# Substitutions in a minibinder against a HotDog domain

A loop histidine, offering both hydrogen bonds and a ring to pack against, marks the binding site on this target, an acyl-CoA thioesterase-like N-terminal HotDog domain-containing protein from Alphaproteobacteria.

Target sequence: MTTHLSLIHDYASRAAMATWLGFQASGEEEIVFRLTFNESHIGNPAIRALHGGVIAAFLELSMQADLFATSGAAISTANISIDYLSSSRPEDMTGRVRLLRQGRRIAFMEASGWQADETRLVAVARACFTLV

Starting 77-residue minibinder: SFSSFLSSIFPFVRPLARFARNRTHRITARLGDKNITAYIVFFVDDDVDGDEADVDVLVAYGDEFRLWHLRLPRRRR

The predicted pose of the binder on its target:
Amino acid sequence: MTTHLSLIHDYASRAAMATWLGFQASGEEEIVFRLTFNESHIGNPAIRALHGGVIAAFLELSMQADLFATSGAAISTANISIDYLSSSRPEDMTGRVRLLRQGRRIAFMEASGWQADETRLVAVARACFTLV
Amino acid sequence: SFSSFLSSIFPFVRPLARFARNRTHRITARLGDKNITAYIVFFVDDDVDGDEADVDVLVAYGDEFRLWHLRLPRRRR
């Protein structure tokens, strides 16, 4: 049986970025995404935090995978904006995404990433994607 | 190569750092037979002496991933 989650996993299985991020998705009614921490995700050893680009890539991939599962289209990012709200820790990150609007050729989405629990927001993102 | 790609993007990164706000730039280019994607993230921290911005750069090429953390001059508000 093909499900929204199974399509997310299908999308992720074709992306080397997903492997490098330790990207996972789970859930039934609401999907949550997970970045599995690895030491390679720290860019500066003196700063024990997830690299900002790692967080960006994780939120982007989460949105892309969800949009693929919703639309069935090939997804390309047109633009992305991320607000980094607090310092991250060298730990897993959890994320969620939301489709804001889907037109014929473009879609707008938002995402949030947190550590520990949802009140510990690390970053929020808005993005525009083209549907091919 | 990564070195060539980095040399091509840093002239654009340095001027942006002077007026940095919390911004993310995603750039895709062709290198050989594969795409190369860069995520360039500018941080502004009000609590730091304000002459520099922290910049995180992630570059992805195929299944290779490289990270940098830079501190670049910026103009205060």

The binder presents four strands to this histidine, target H51, and its surroundings. All structures and changes in binding are computed, not measured. Each trial is compared with the parent sequence, the best design so far, and its substitutions are kept only where stated. Residues belong to the binder unless assigned to the target.

## 1. R26->N + Y39->E + D56->P

R26 forms a salt bridge with target E60, Y39 hydrogen-bonds to the same glutamate, and D56 to the backbone of target G52. Following these substitutions, the binder is predicted to bind far less tightly. No reliable pose emerges. Plausibly, E39 repels the glutamate and proline distorts the third strand.

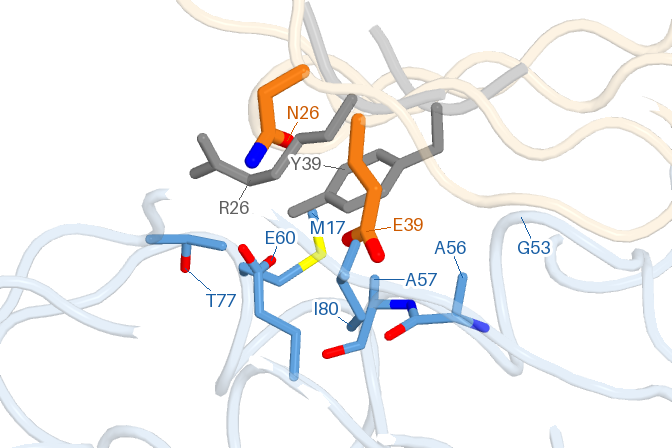
Y39->E and R26->N overlaid on the parent pose, with old side chains gray, new ones orange and target residues, including A57, E60 and T77, blue. Here and below, any dashes link polar atoms that lie close in one sampled model; the text counts only contacts that most of the models share.

## 2. T24->L + R26->N + D56->Y

T24 touches target I82, R26 target E60 and T77, and D56 target H51 and G52. The variant greatly reduces predicted binding. Its placement is uncertain; salt-bridge loss and crowding by tyrosine could both contribute.

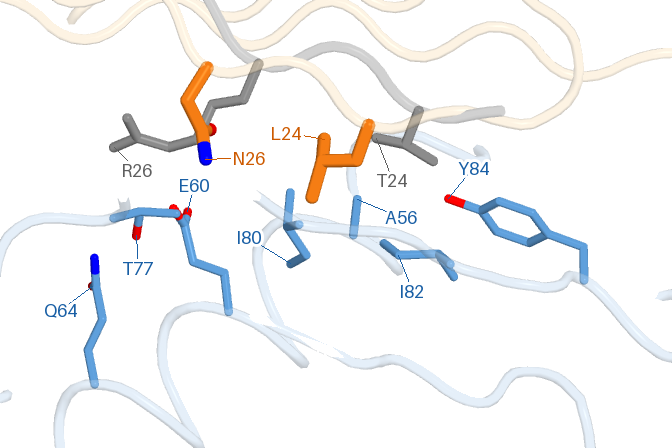
R26->N and T24->L overlaid on the parent pose near target E60, T77 and I82.

## 3. E52->L + W68->F

E52 has no persistent target contact, and W68 makes a backbone hydrogen bond to target H51. With both replaced, the computed verdict is essentially no change. L52 stays off the interface and F68 keeps the bond, which requires no particular side chain.

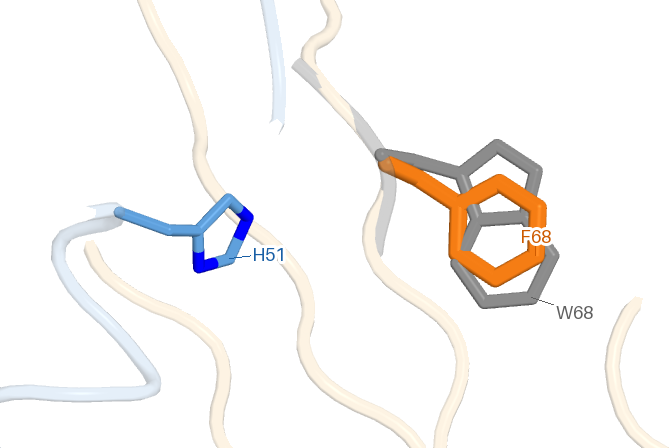
W68->F beside target H51.

## 4. T24->W + Y39->N + L67->E

T24 meets target I82, Y39 meets target A57 and E60, and L67 nestles among target W20, H41, G43, H51 and V54. Predicted binding is judged far worse than for the parent sequence. No dependable complex results. Burying a charge in the leucine's pocket is one likely cost.

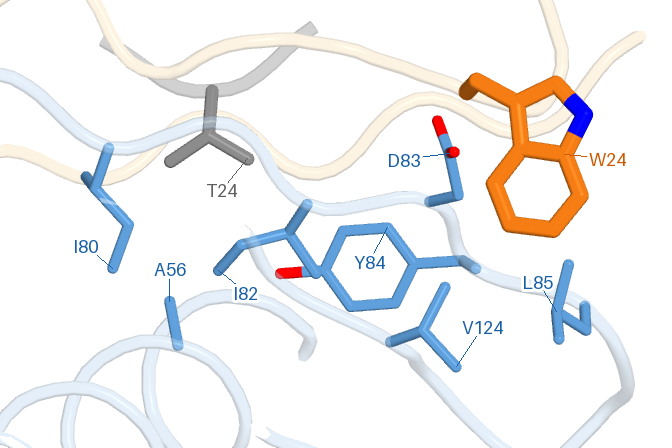
T24->W overlaid on the parent pose near target I82 and Y84.

## 5. T24->N + V41->Q + D56->T

T24 and V41 rest on target strand residues I82 and Y84, respectively, while D56 bonds to target G52. Carrying these substitutions, the binder is expected to attach far less firmly. The new contacts are unresolved, but amides may suit this nonpolar patch poorly, and threonine may not reproduce the aspartate's bond.

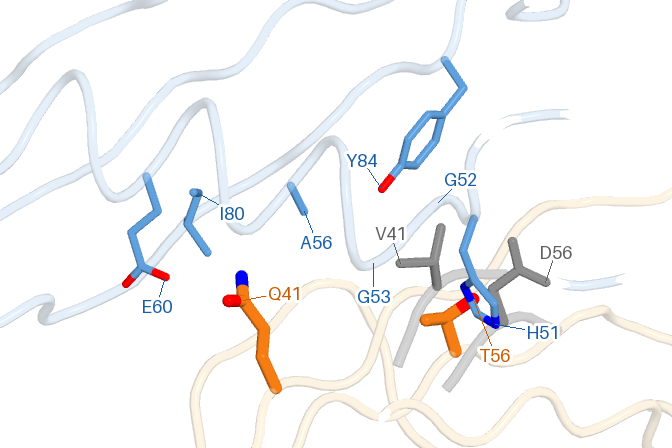
D56->T and V41->Q near target H51, G52 and Y84.

## 6. I9->L + L16->A + F19->Y

All three positions lie in the binder's helix, without lasting target contact. The substitutions strengthen predicted binding and enter the parent sequence. The new residues also stay off the interface, so contacts do not explain the gain; the helix may support the sheet better.

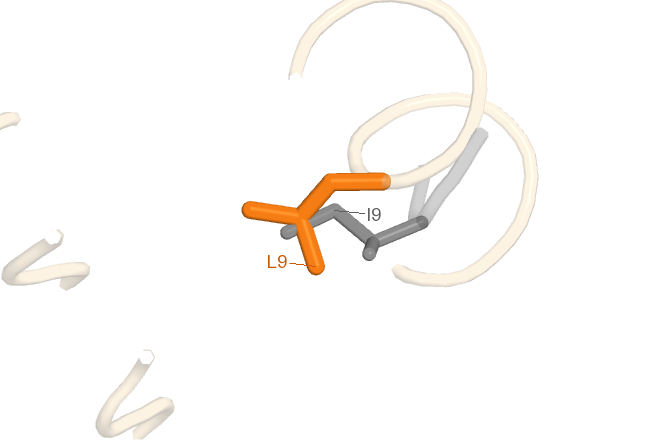
I9->L, with no target residue close enough to draw.

## 7. F43->W + D56->S + H69->N

F43 touches target Y84, D56 bonds to target G52, and H69 lies against target loop residues N44 and I47. After these changes, the binder is predicted to bind much less tightly. W43 additionally reaches target G52, but S56 loses the bond to it, and N69 trades its packing for a hydrogen bond to the target G43 backbone. Elsewhere, T24 gains target I82 and R26 loses target I80. The losses around the loop probably outweigh the gains.

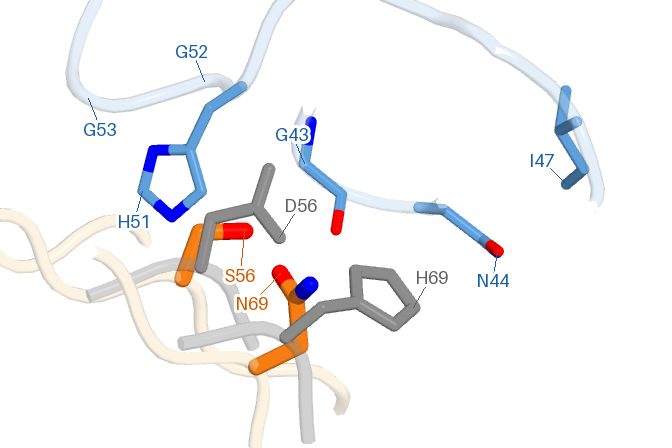
D56->S and H69->N near target G43, N44, I47 and G52.

## 8. P15->E + H25->I

Neither P15, in the helix, nor H25, in the first strand, steadily touches the target. This variant improves modelled binding and becomes the parent sequence. No new contact accounts for it. Removing proline may regularize the helix, and β-branched isoleucine favors strands, but neither effect is isolated.

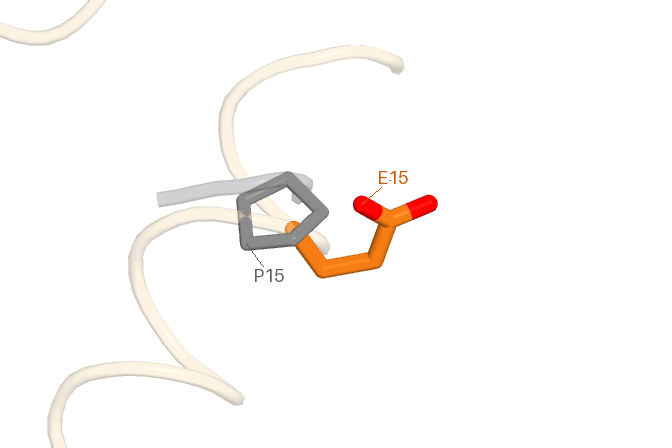
P15->E, with no target residue within drawing range.

## 9. T37->I + W68->F

T37, in the second strand, lacks a regular target partner, while W68 bonds through its backbone to target H51. With these substitutions, the predicted verdict is no appreciable change. I37 adds no contact and F68 preserves the bond, again suggesting that the indole is dispensable.

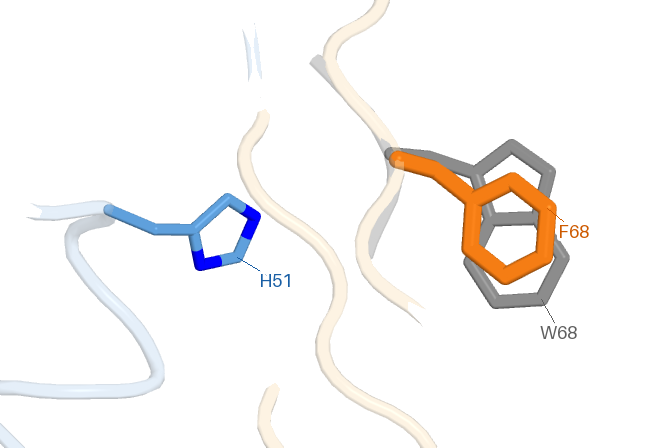
W68->F next to target H51.

## 10. L67->N + W68->K + H69->L

Along the fourth strand, L67 fills the pocket beside target W20, W68 bonds to target H51, and H69 covers target N44 and I47. Computed binding is judged far worse. N67 hydrogen-bonds to the target S40 backbone but retains only target H51 from its pocket. K68 keeps the backbone bond, L69 loses target I47, and L58 gains target V54. The new polar bond seems poor compensation for lost nonpolar packing.

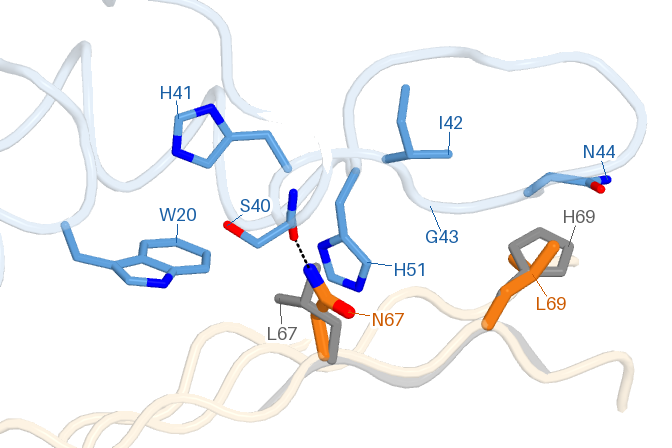
L67->N and H69->L near target W20, S40, N44 and H51.

## 11. F65->Y + L67->V

F65 lies on target helix residues A16, M17 and W20, adjoining the pocket that holds L67. Carrying this pair, the binder is expected to attach less firmly. Y65 hydrogen-bonds to target W20 but leaves the other two, and V67 keeps only target W20 and H51. Although F43, L58 and H69 gain contacts, a more polar ring and a shorter side chain probably fit this surface less well.

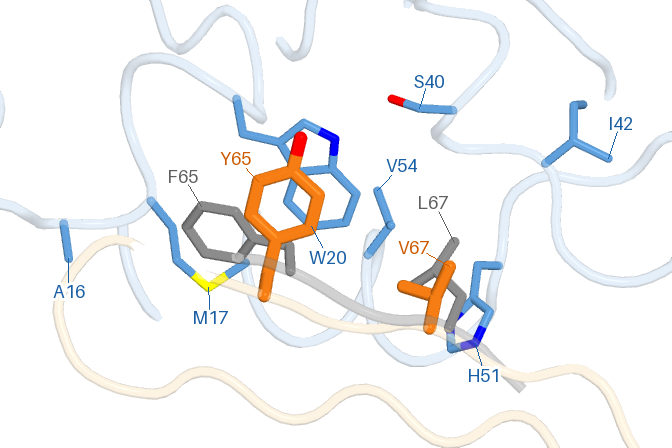
L67->V and F65->Y near target A16, M17, W20 and V54.

## 12. S3->F + K34->P + W68->F

S3 in the helix and K34 in the second strand make no sustained target contact; W68 has its backbone bond to target H51. The combination weakens predicted binding. Contacts at these positions are unchanged and offer no explanation. Since W68->F is tolerated in trials 3 and 9, suspicion falls on the strand-breaking proline or on F3.

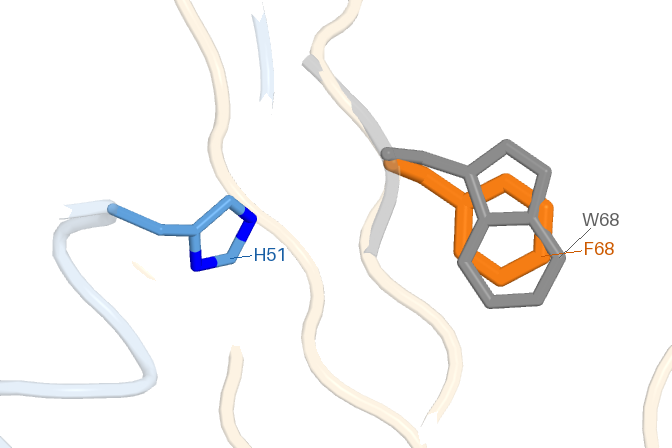
W68->F with target H51.

## 13. L58->V + W68->H

L58 sits against target W20 and G53, and W68 bonds to target H51. Following these substitutions, the binder is predicted to bind far less tightly. V58 keeps both partners and adds target H51, H68 retains the bond, and L67 loses target V54. Such modest shifts do not readily explain so large a drop, and either substitution may contribute.

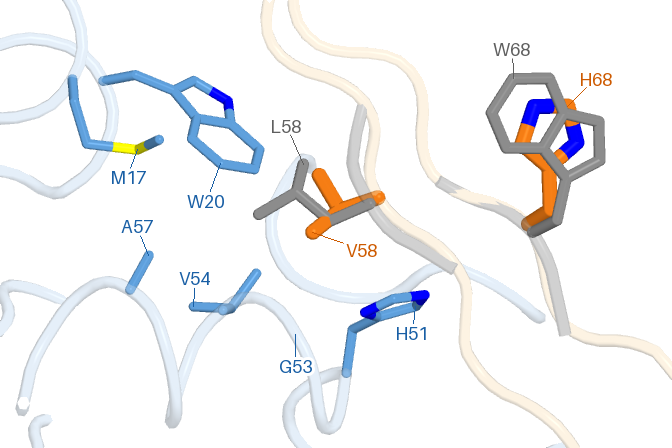
L58->V and W68->H near target W20, H51, G53 and V54.

## 14. L58->N + A60->W

In the third strand, L58 contacts target W20 and G53, while A60 only grazes target M17. The variant reduces modelled binding. N58 exchanges target W20 for H51, and W60 spreads across target M17, W20, L21 and A57. Among other shifts, Y39 stops packing against target A57 and E60, and L67 loses target H41. Tryptophan may replace some of the leucine's packing while displacing its neighbors.

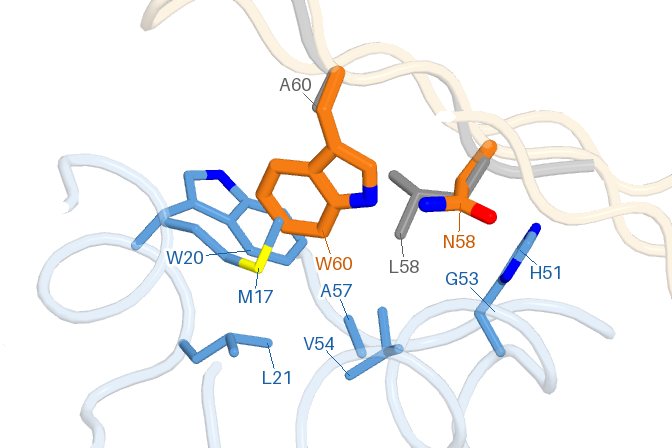
L58->N and A60->W near target M17, W20, L21 and A57.

## 15. Y39->M + D56->S + L67->H

Y39 and D56 hydrogen-bond to target E60 and G52, respectively, and L67 occupies the pocket by target W20. If all three are replaced, the computed verdict is severe impairment. No trustworthy pose is found. Methionine lacks the hydroxyl, serine has less reach, and histidine may be too polar for the pocket.

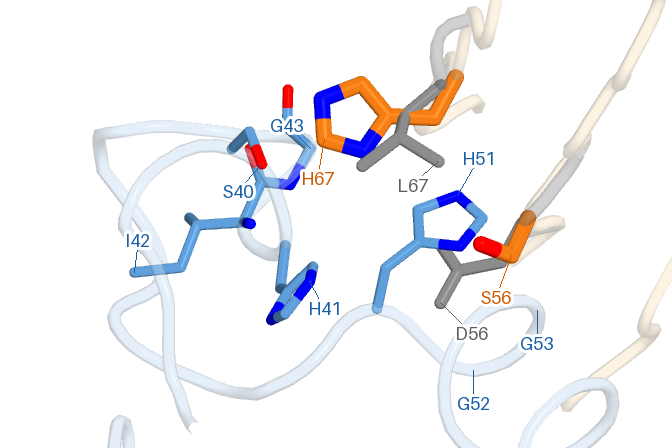
L67->H and D56->S overlaid on the parent pose near target H41, H51 and G52.

## 16. Y39->V + L58->Q

Y39 spans target A56, A57 and E60, while L58 meets target W20 and G53. Predicted binding is judged far worse. The variant cannot be placed with confidence. Valine cannot supply the tyrosine's hydrogen bond, and glutamine probably suits the leucine's nonpolar surroundings poorly.

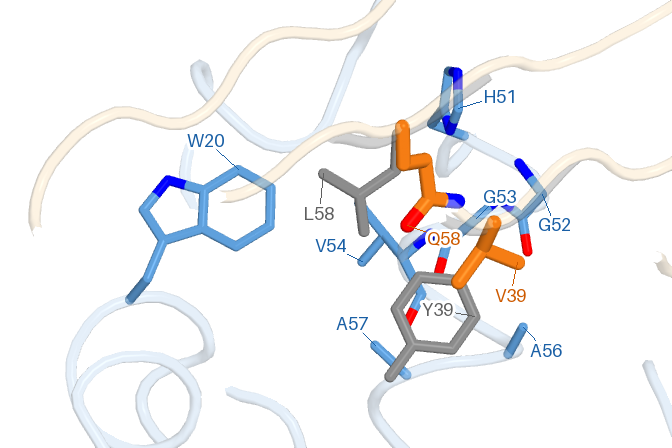
Y39->V and L58->Q overlaid on the parent pose near target W20, G53, A56 and A57.

## The best design and what the target favors

The best design carries I9->L + L16->A + F19->Y from trial 6 and P15->E + H25->I from trial 8. It is predicted to bind far better than the start, with a confidently modelled interface.

Final sequence: SFSSFLSSLFPFVREAARYARNRTIRITARLGDKNITAYIVFFVDDDVDGDEADVDVLVAYGDEFRLWHLRLPRRRR

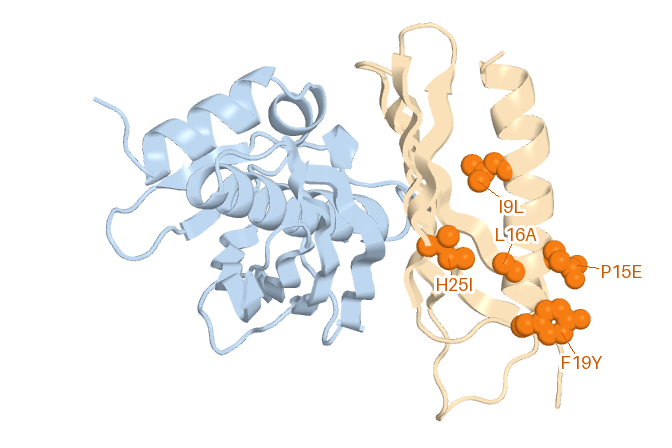
The final complex, with the target pale blue, the binder pale orange and side chains that differ from the start as orange spheres.

Both predicted gains arise away from the interface, perhaps by supporting the fold. Because every trial combines substitutions, preferences at single positions remain inferences.

The predictions favor a nonpolar cluster of L58, F65 and L67 around target W20, with V41 and F43 against target Y84. Polar anchors complete the site: cationic R26 and the Y39 hydroxyl engage target E60, and the D56 carboxylate meets the target G52 backbone. The H69 ring covers target N44 and I47, while V57 and W68 make backbone bonds to target H51, with phenylalanine also tolerated at position 68. The predictions disfavor variants that shorten the leucines, make the nonpolar contacts polar, remove the polar anchors or put proline in a strand.